Biochemist: This site on a bacterial DUF2188 domain-containing protein mixes aromatic and aliphatic side chains with acids and arginines. How does a nanobody cover the greasy surface while accommodating the charges around it?

The target is: MSLSILQLVGSHGGWRLIDNGTPSFWFLEREQAMQIARVIADSRAGLRFIPTRIEAENDAGELELVASFP

The starting nanobody is: QVQLQESGGGLVQAGGSLRLSCTTSGFTFDDYLLSWFRQAPGEEREFVGAIDVRSGKTDYADSVKGRFTISRDNAKNTFYLQMNSLKTEDTAVYYCAAYDIVRDSASGSPVYWGQGTQVTVSS

In silico complex, binder last:
Amino acid sequence: MSLSILQLVGSHGGWRLIDNGTPSFWFLEREQAMQIARVIADSRAGLRFIPTRIEAENDAGELELVASFP
Amino acid sequence: QVQLQESGGGLVQAGGSLRLSCTTSGFTFDDYLLSWFRQAPGEEREFVGAIDVRSGKTDYADSVKGRFTISRDNAKNTFYLQMNSLKTEDTAVYYCAAYDIVRDSASGSPVYWGQGTQVTVSS
């Protein structure tokens, strides 16, 4: 069982969602990116019982854990 | 195997409406996040909105809230983007997308994209 990590990184003035190293969706606003990441993570944990974490870049460009599911 | 195809794009005057369709095959809606994106020349492919099929909850980019609505028809394997009160800045190629929420993969889940349909809003 792989560790499931979703990462939000700054990209082109917005935010890129990275799913276990694979780039995916781009969002203009961080709040929107966070909401979609939560939907994905909650579904993975709840439907497939795959613990999923969300990390997001802080102002210094460093990834921080911001949520865990469960 | 997973396939998506958009239709319904075209030219419309500002203030008008269009309904885009995304016909899908090769997957079960319940396991996927179904979404719409758009891309204008020289820009990133930008999130427009998504529907979480299991809960029925929708989420939209701020720029389209109140004007665009996502819906689905599971019997037709189709989901829709109803676009109302269109503005010239809504001009873009619109893509539907499917993302396997529950895929257990060390490389994460790929996004499956349609081919795109052009929407042009004139004043």
């Amino acid at each position: 069982m792989s560790l499931s990590i979703l990462q939000l990184v700054g990209s082109h003035g917005g935010w890129r969602l990275i799913d276990n190293g694979t780039p995916s969706f781009w969002f203009l606003e961080r709040e929107q990116a966070m909401q979609i990441a939560r939907v994905i993570a909650d579904s993975r944990a709840g439907l497939r019982f795959i613990p999923t974490r969300i990390e997001a870049e802080n102002d210094a460009g460093e990834l921080e854990l911001v949520a865990s599911f469960p | 195997q997973v396939q998506l195809q958009e239709s319904g794009g075209g030219l419309v005057q500002a203030g008008g409406s269009l309904r885009l369709s995304c016909t899908t095959s090769g997957f079960t809606f319940d396991d996927y996040l179904l979404s719409w994106f758009r891309q204008a020349p020289g820009e990133e492919r930008e999130f427009v909105g998504a529907i979480d099929v299991r809960s029925g909850k929708t989420d939209y980019a701020d720029s389209v809230k109140g004007r665009f609505t996502i819906s689905r028809d599971n019997a037709k394997n189709t989901f829709y983007l109803q676009m109302n009160s269109l503005k010239t800045e809504d001009t873009a190629v619109y893509y539907c997308a499917a993302y396997d929420i529950v895929r257990d993969s060390a490389s994460g889940s790929p996004v499956y994209w349609g081919q795109g349909t052009q929407v042009t809003v004139s004043s």

Structural biologist: We can compare each design with the best so far, the reference, numbering residues sequentially along each chain. All structures and binding effects here are computed, not measured.

Biochemist: What happens with Tyr99 to His, in the binder's CDR3?

Structural biologist: Tyr99 lies against the target's Asp19, Phe25 and Ile40, and hydrogen bonds to Asp19 and Arg44. The edit is predicted to diminish binding. Histidine keeps the packing but swaps the Arg44 bond for one to target Ser24, and binder Phe47 loses its backbone bond to target Trp26. The smaller ring may shift how the binder sits.

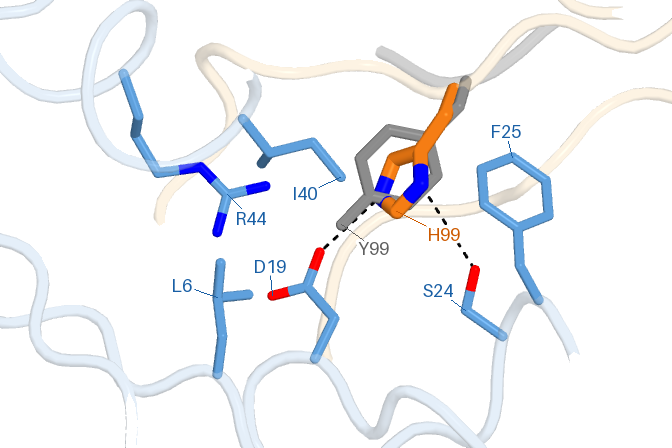
Tyr99 to His, with the old side chain gray, the new one orange, and target residues including Asp19, Phe25 and Arg44 blue. Here and below, any dashes link polar atoms that lie close in one sampled model; the description keeps to bonds found in a majority of the models.

Biochemist: And Ile101 to Arg, in the same loop?

Structural biologist: Ile101 rests on Ile40 and Ser43 of the target helix, its backbone bonded to Arg44. This design is less likely to bind, by the model. Its placement is uncertain, but a long, charged side chain probably suits that patch poorly.

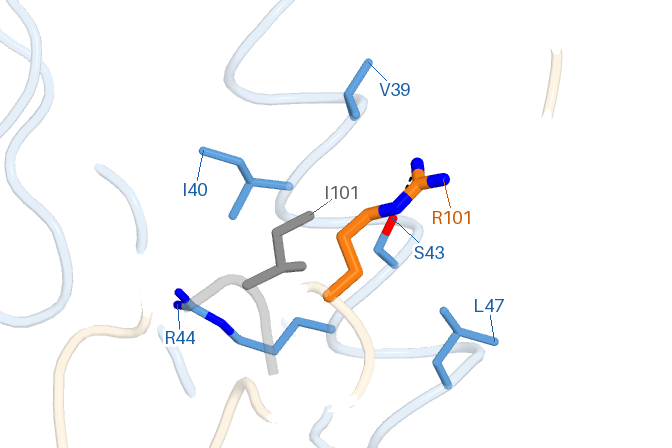
Ile101 to Arg, near target Ile40, Ser43 and Arg44.

Biochemist: What about the binder's Ser107 to Ala?

Structural biologist: This CDR3 serine bonds to target Thr22 through its backbone. Predicted binding is essentially unchanged. Alanine makes the same bond, so the hydroxyl seems dispensable.

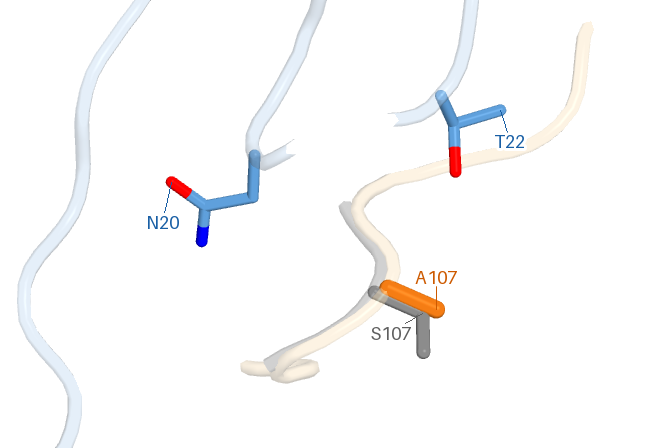
Ser107 to Ala, beside target Asn20 and Thr22.

Biochemist: Suppose CDR3 takes Tyr99 to Gly together with Asp100 to Lys.

Structural biologist: Tyr99 spans target Asp19, Phe25, Ile40 and Arg44, while Asp100 only grazes Arg44. The pair is predicted to diminish binding sharply. No reliable arrangement emerges. Removing the ring could leave a cavity, and lysine could repel Arg44, but the effects can't be separated.

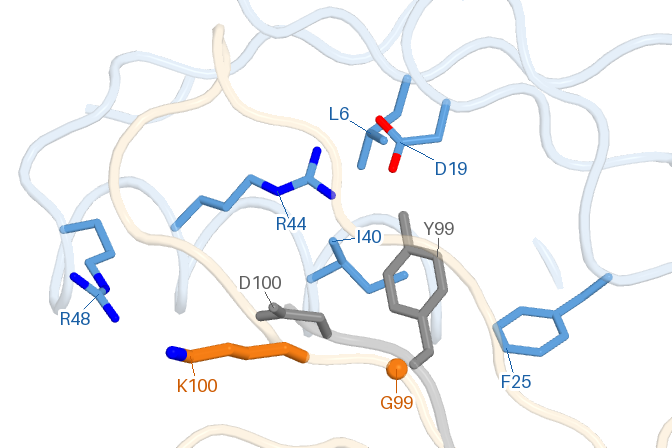
Tyr99 to Gly and Asp100 to Lys, overlaid on the reference pose near target Asp19, Phe25 and Arg44.

Biochemist: How about Ala50 to Thr in CDR2, with Ile101 to Asp?

Structural biologist: Ala50 brushes target Ile36, and Ile101 covers Ile40 and Ser43 along the same helix. By the model, this design is far less likely to bind. Its contacts are unresolved. Burying a carboxylate against Ile40 would plausibly be costly, though the bulkier threonine may contribute.

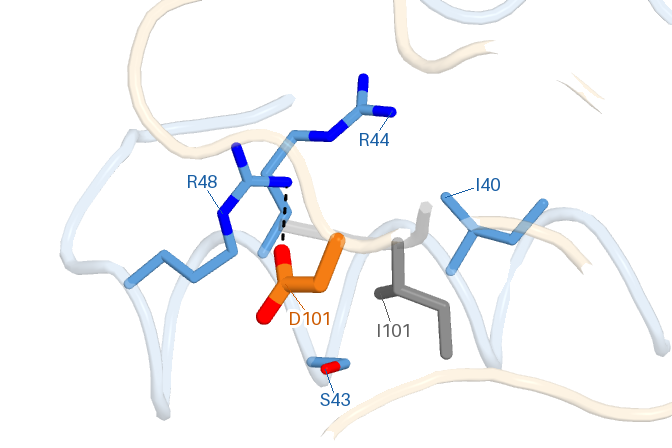
Ile101 to Asp, near target Ile40, Ser43 and Arg44.

Biochemist: What does Val111 to Arg do, late in CDR3?

Structural biologist: Val111 sits against the target strand at Ser24 and Phe25. Arginine is predicted to diminish binding greatly. There is no trustworthy pose, but binder Phe37 and Trp113 also surround Phe25 in the reference, and a large cation probably disrupts that nonpolar cluster.

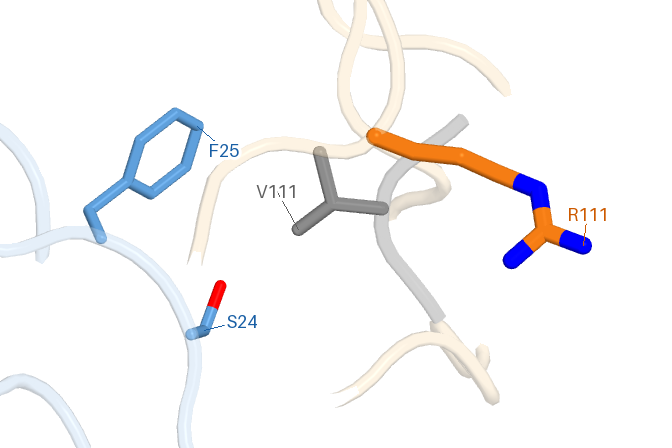
Val111 to Arg, beside target Ser24 and Phe25.

Biochemist: And the binder's Ala106 to Gly?

Structural biologist: Ala106, in CDR3, just reaches target Asn20. The model finds binding about as likely as before. Glycine skims target Ser2 and Asn20, suggesting that the methyl group contributes little.

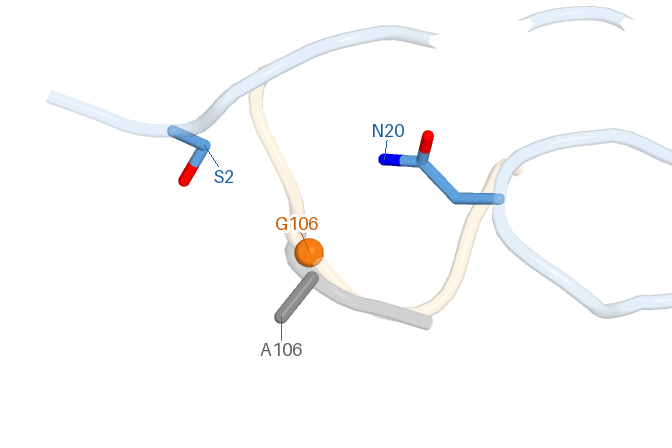
Ala106 to Gly, near target Ser2 and Asn20.

Biochemist: What if the binder combines Tyr99 to His and Ile101 to Arg?

Structural biologist: The original residues both contact target Ile40 and Arg44. Together the edits are predicted to diminish binding steeply, more than either alone. The complex is poorly defined, so I can only infer that disturbing neighbouring supports compounds the cost. The starting design remains the reference.

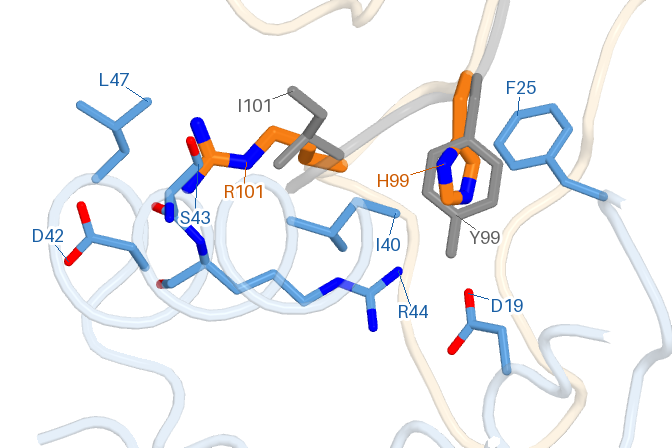
Tyr99 to His and Ile101 to Arg, overlaid on the reference pose near target Asp19, Ile40 and Arg44.

Biochemist: What about Asp104 to Pro, in CDR3?

Structural biologist: Asp104 leans on Ile50, in a target loop. Proline is predicted to boost binding greatly, and this design becomes the reference. It keeps the Ile50 contact, although binder Ile101 slips off target Ile40. A nonpolar ring probably suits isoleucine better than a carboxylate does, and it may also stiffen CDR3.

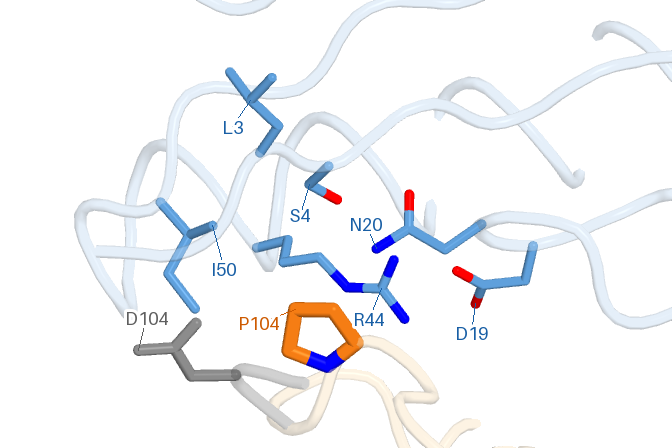
Asp104 to Pro, with the old binder overlaid on the new pose near target Ser4, Arg44 and Ile50.

Biochemist: With Pro104 in the binder, what does Tyr99 to Lys do?

Structural biologist: Tyr99 now contacts target Leu17, Asp19, Phe25 and Ile40, with a hydrogen bond to Asp19. This design is much less likely to bind, by the model. It has no dependable placement. In this version of the binder, lysine apparently fails to make up for the lost ring.

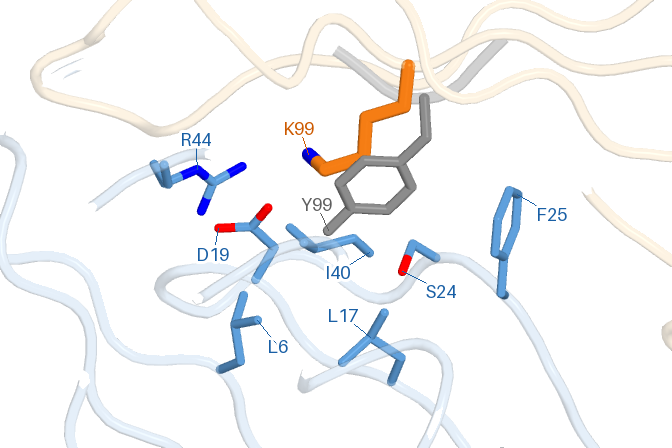
Tyr99 to Lys, overlaid on the reference pose near target Leu17, Asp19 and Phe25.

Biochemist: And Tyr99 to Leu?

Structural biologist: It replaces the same ring and its bond to target Asp19, and is predicted to diminish binding severely. Leucine retains target Phe25 and Ile40 but loses Leu17 and Asp19. Binder Leu33 gains contact with target Ile36, and binder Val102 a backbone bond to target Arg48. Nonpolar packing alone seems insufficient at position 99.

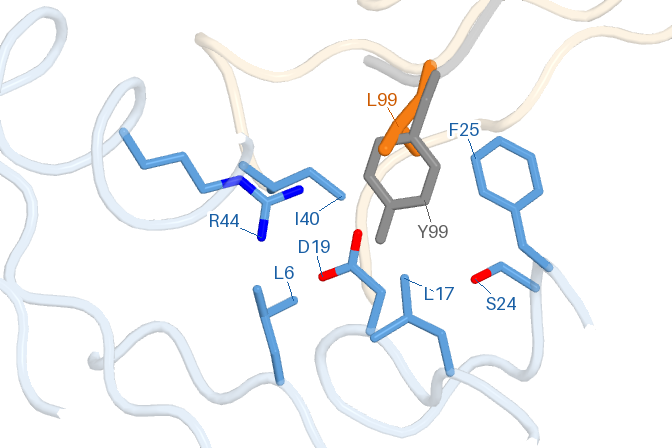
Tyr99 to Leu, among target Asp19, Phe25 and Ile40.

Biochemist: How does Asp52 to Ala fare, in CDR2?

Structural biologist: Asp52 makes only glancing contact with target Val39 in this reference. The edit leaves predicted binding about level. Alanine is similarly peripheral, so probably little is gained or lost.

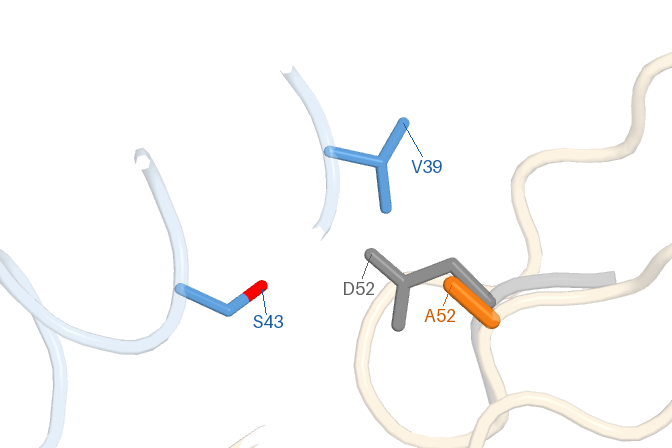
Asp52 to Ala, near target Val39 and Ser43.

Biochemist: And Val102 to Ala, in CDR3?

Structural biologist: Val102 lies along target Arg48. The model makes this design less likely to bind. Alanine still meets Arg48, and binder Ile101 regains target Ile40, so the contacts don't explain the decline. The smaller side chain may simply bury less surface.

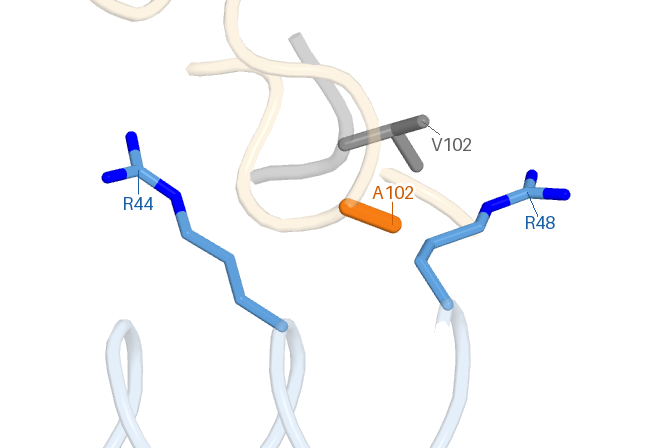
Val102 to Ala, beside target Arg44 and Arg48.

Biochemist: What about Tyr99 to Lys with Ala106 to Ser, both in CDR3?

Structural biologist: Tyr99 nestles among target Leu17, Asp19, Phe25 and Ile40, while Ala106 has no consistent partner. The combination is predicted to diminish binding heavily. Its geometry is uncertain, and serine evidently doesn't offset the loss seen with lysine alone.

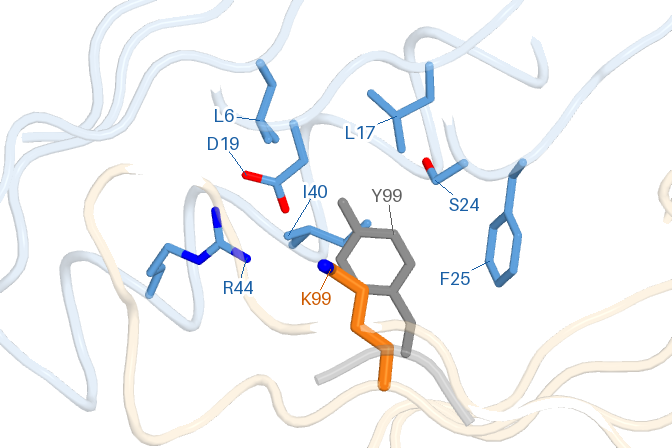
Tyr99 to Lys from the paired design, overlaid on the reference pose near target Asp19, Phe25 and Ile40.

Biochemist: What about Asp59 to Ser in CDR2, with Ser105 to Gly in CDR3?

Structural biologist: Asp59 rests against target Gln35 and Ile36, and Ser105 hydrogen bonds to target Thr22. This design is more likely to bind, by the model, and becomes the reference. Ser59 bonds to Gln35, and the Gly105 backbone to target Asp19. Binder Tyr99, Ile101 and Pro104 pick up target Ser24, Ile40 and Ser4, respectively. Shedding a charge near Ile36 may help, and glycine may let CDR3 settle closer, but neither edit can be credited alone.

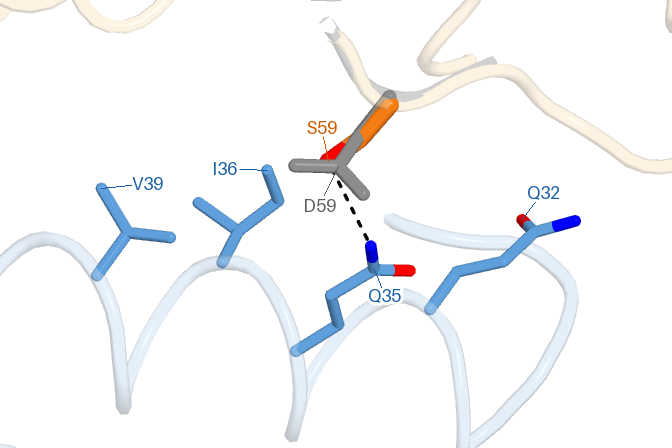
Asp59 to Ser, near target Gln32, Gln35 and Ile36.

Biochemist: From there, what does the binder's Val102 to Lys do?

Structural biologist: Val102 still lies against target Arg48. Predicted binding hardly moves, so valine stays. Lysine keeps that contact, while binder Pro104 gains target Asn20 and binder Ser59 loses its bond to target Gln35. Lysine's methylenes may supply the surface that alanine lacks.

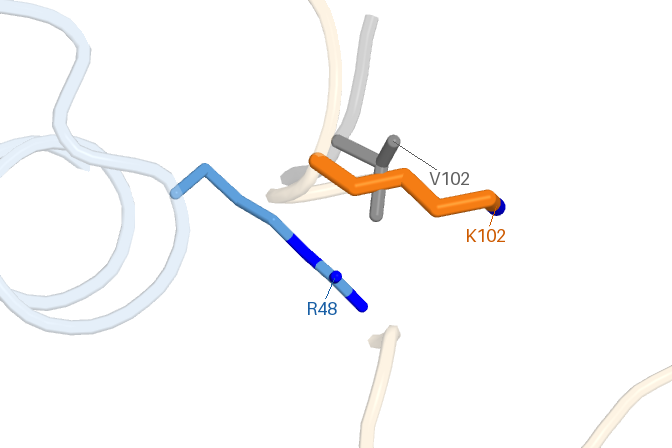
Val102 to Lys, beside target Arg48.

Biochemist: And Tyr99 to Lys on this reference?

Structural biologist: Here the binder's tyrosine touches target Leu17, Asp19, Ser24, Phe25 and Ile40, still bonding to Asp19. The edit is now predicted to boost binding, and it is carried forward. Lys99 forms a salt bridge with Asp19 and lies across Phe25 and Ile40, despite the nearby positive charge of target Arg44. Binder Asp62 gains a backbone bond to target Glu29, and binder Val102 reaches target Ser43 and Leu47, while binder Leu33, Ala97 and Asp100 give up contacts.

The same edit is strongly unfavorable in the predictions without Ser59 and Gly105, so its value depends on one or both. Perhaps they let the loop present lysine to Asp19.

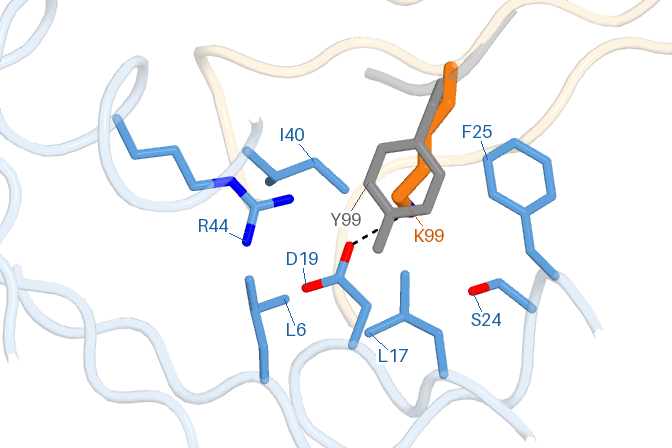
Tyr99 to Lys, among target Asp19, Phe25, Ile40 and Arg44.

Biochemist: What happens with the binder's Lys99 to Ser?

Structural biologist: Lys99 pairs with target Asp19 and covers Phe25 and Ile40. With serine the design is far less likely to bind, by the model. Serine scarcely reaches Phe25, and binder Ser109 loses a hydrogen bond to Asp19. It is probably too short to serve either the acid or the nonpolar patch.

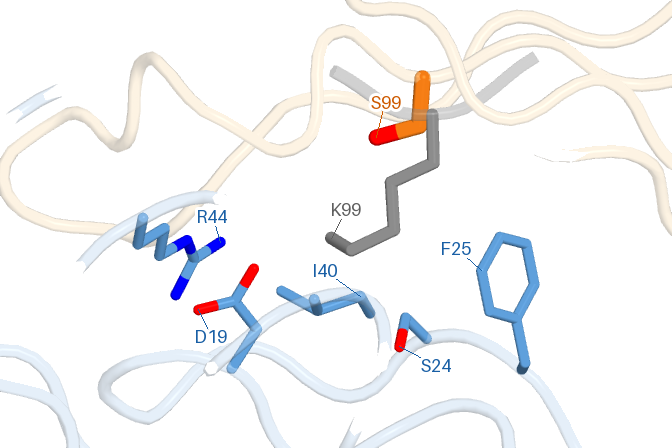
Lys99 to Ser, near target Asp19, Phe25 and Ile40.

Biochemist: Which design comes out best overall?

Structural biologist: The one carrying Asp59 to Ser, Tyr99 to Lys, Asp104 to Pro and Ser105 to Gly. By the model it is far more likely to bind than the start, and its interface is confidently predicted.

Its sequence is: QVQLQESGGGLVQAGGSLRLSCTTSGFTFDDYLLSWFRQAPGEEREFVGAIDVRSGKTSYADSVKGRFTISRDNAKNTFYLQMNSLKTEDTAVYYCAAKDIVRPGASGSPVYWGQGTQVTVSS

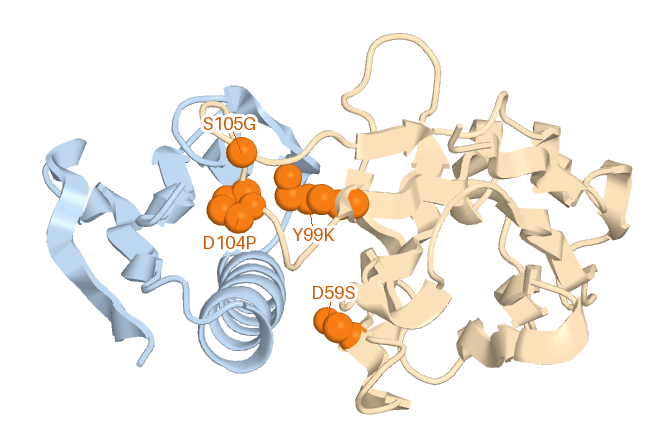
The whole final complex, with the target pale blue, the binder pale orange and side chains that differ from the start as orange spheres.

Biochemist: So what does this target want from a binder?

Structural biologist: The predictions favor nonpolar cover for target Phe25 and Ile40, supplied by binder Val111 and Ile101 with help from Phe37 and Trp113. The framework also contributes Phe47, bonded to the backbone of target Trp26, and Glu44, paired with target Arg16, though no edit tests those framework roles.

At binder position 99 they favor a side chain long enough both to pack and to engage target Asp19: tyrosine, or better still lysine once Ser59 and Gly105 are present. They also favor proline at 104 against target Ile50, and more bulk than alanine at 102. Binder positions 52, 106 and 107 tolerate the small replacements tried.

They disfavor charge at binder positions 101 and 111, and tiny or purely nonpolar side chains at 99. They also caution against assuming that an edit keeps its effect once other residues change.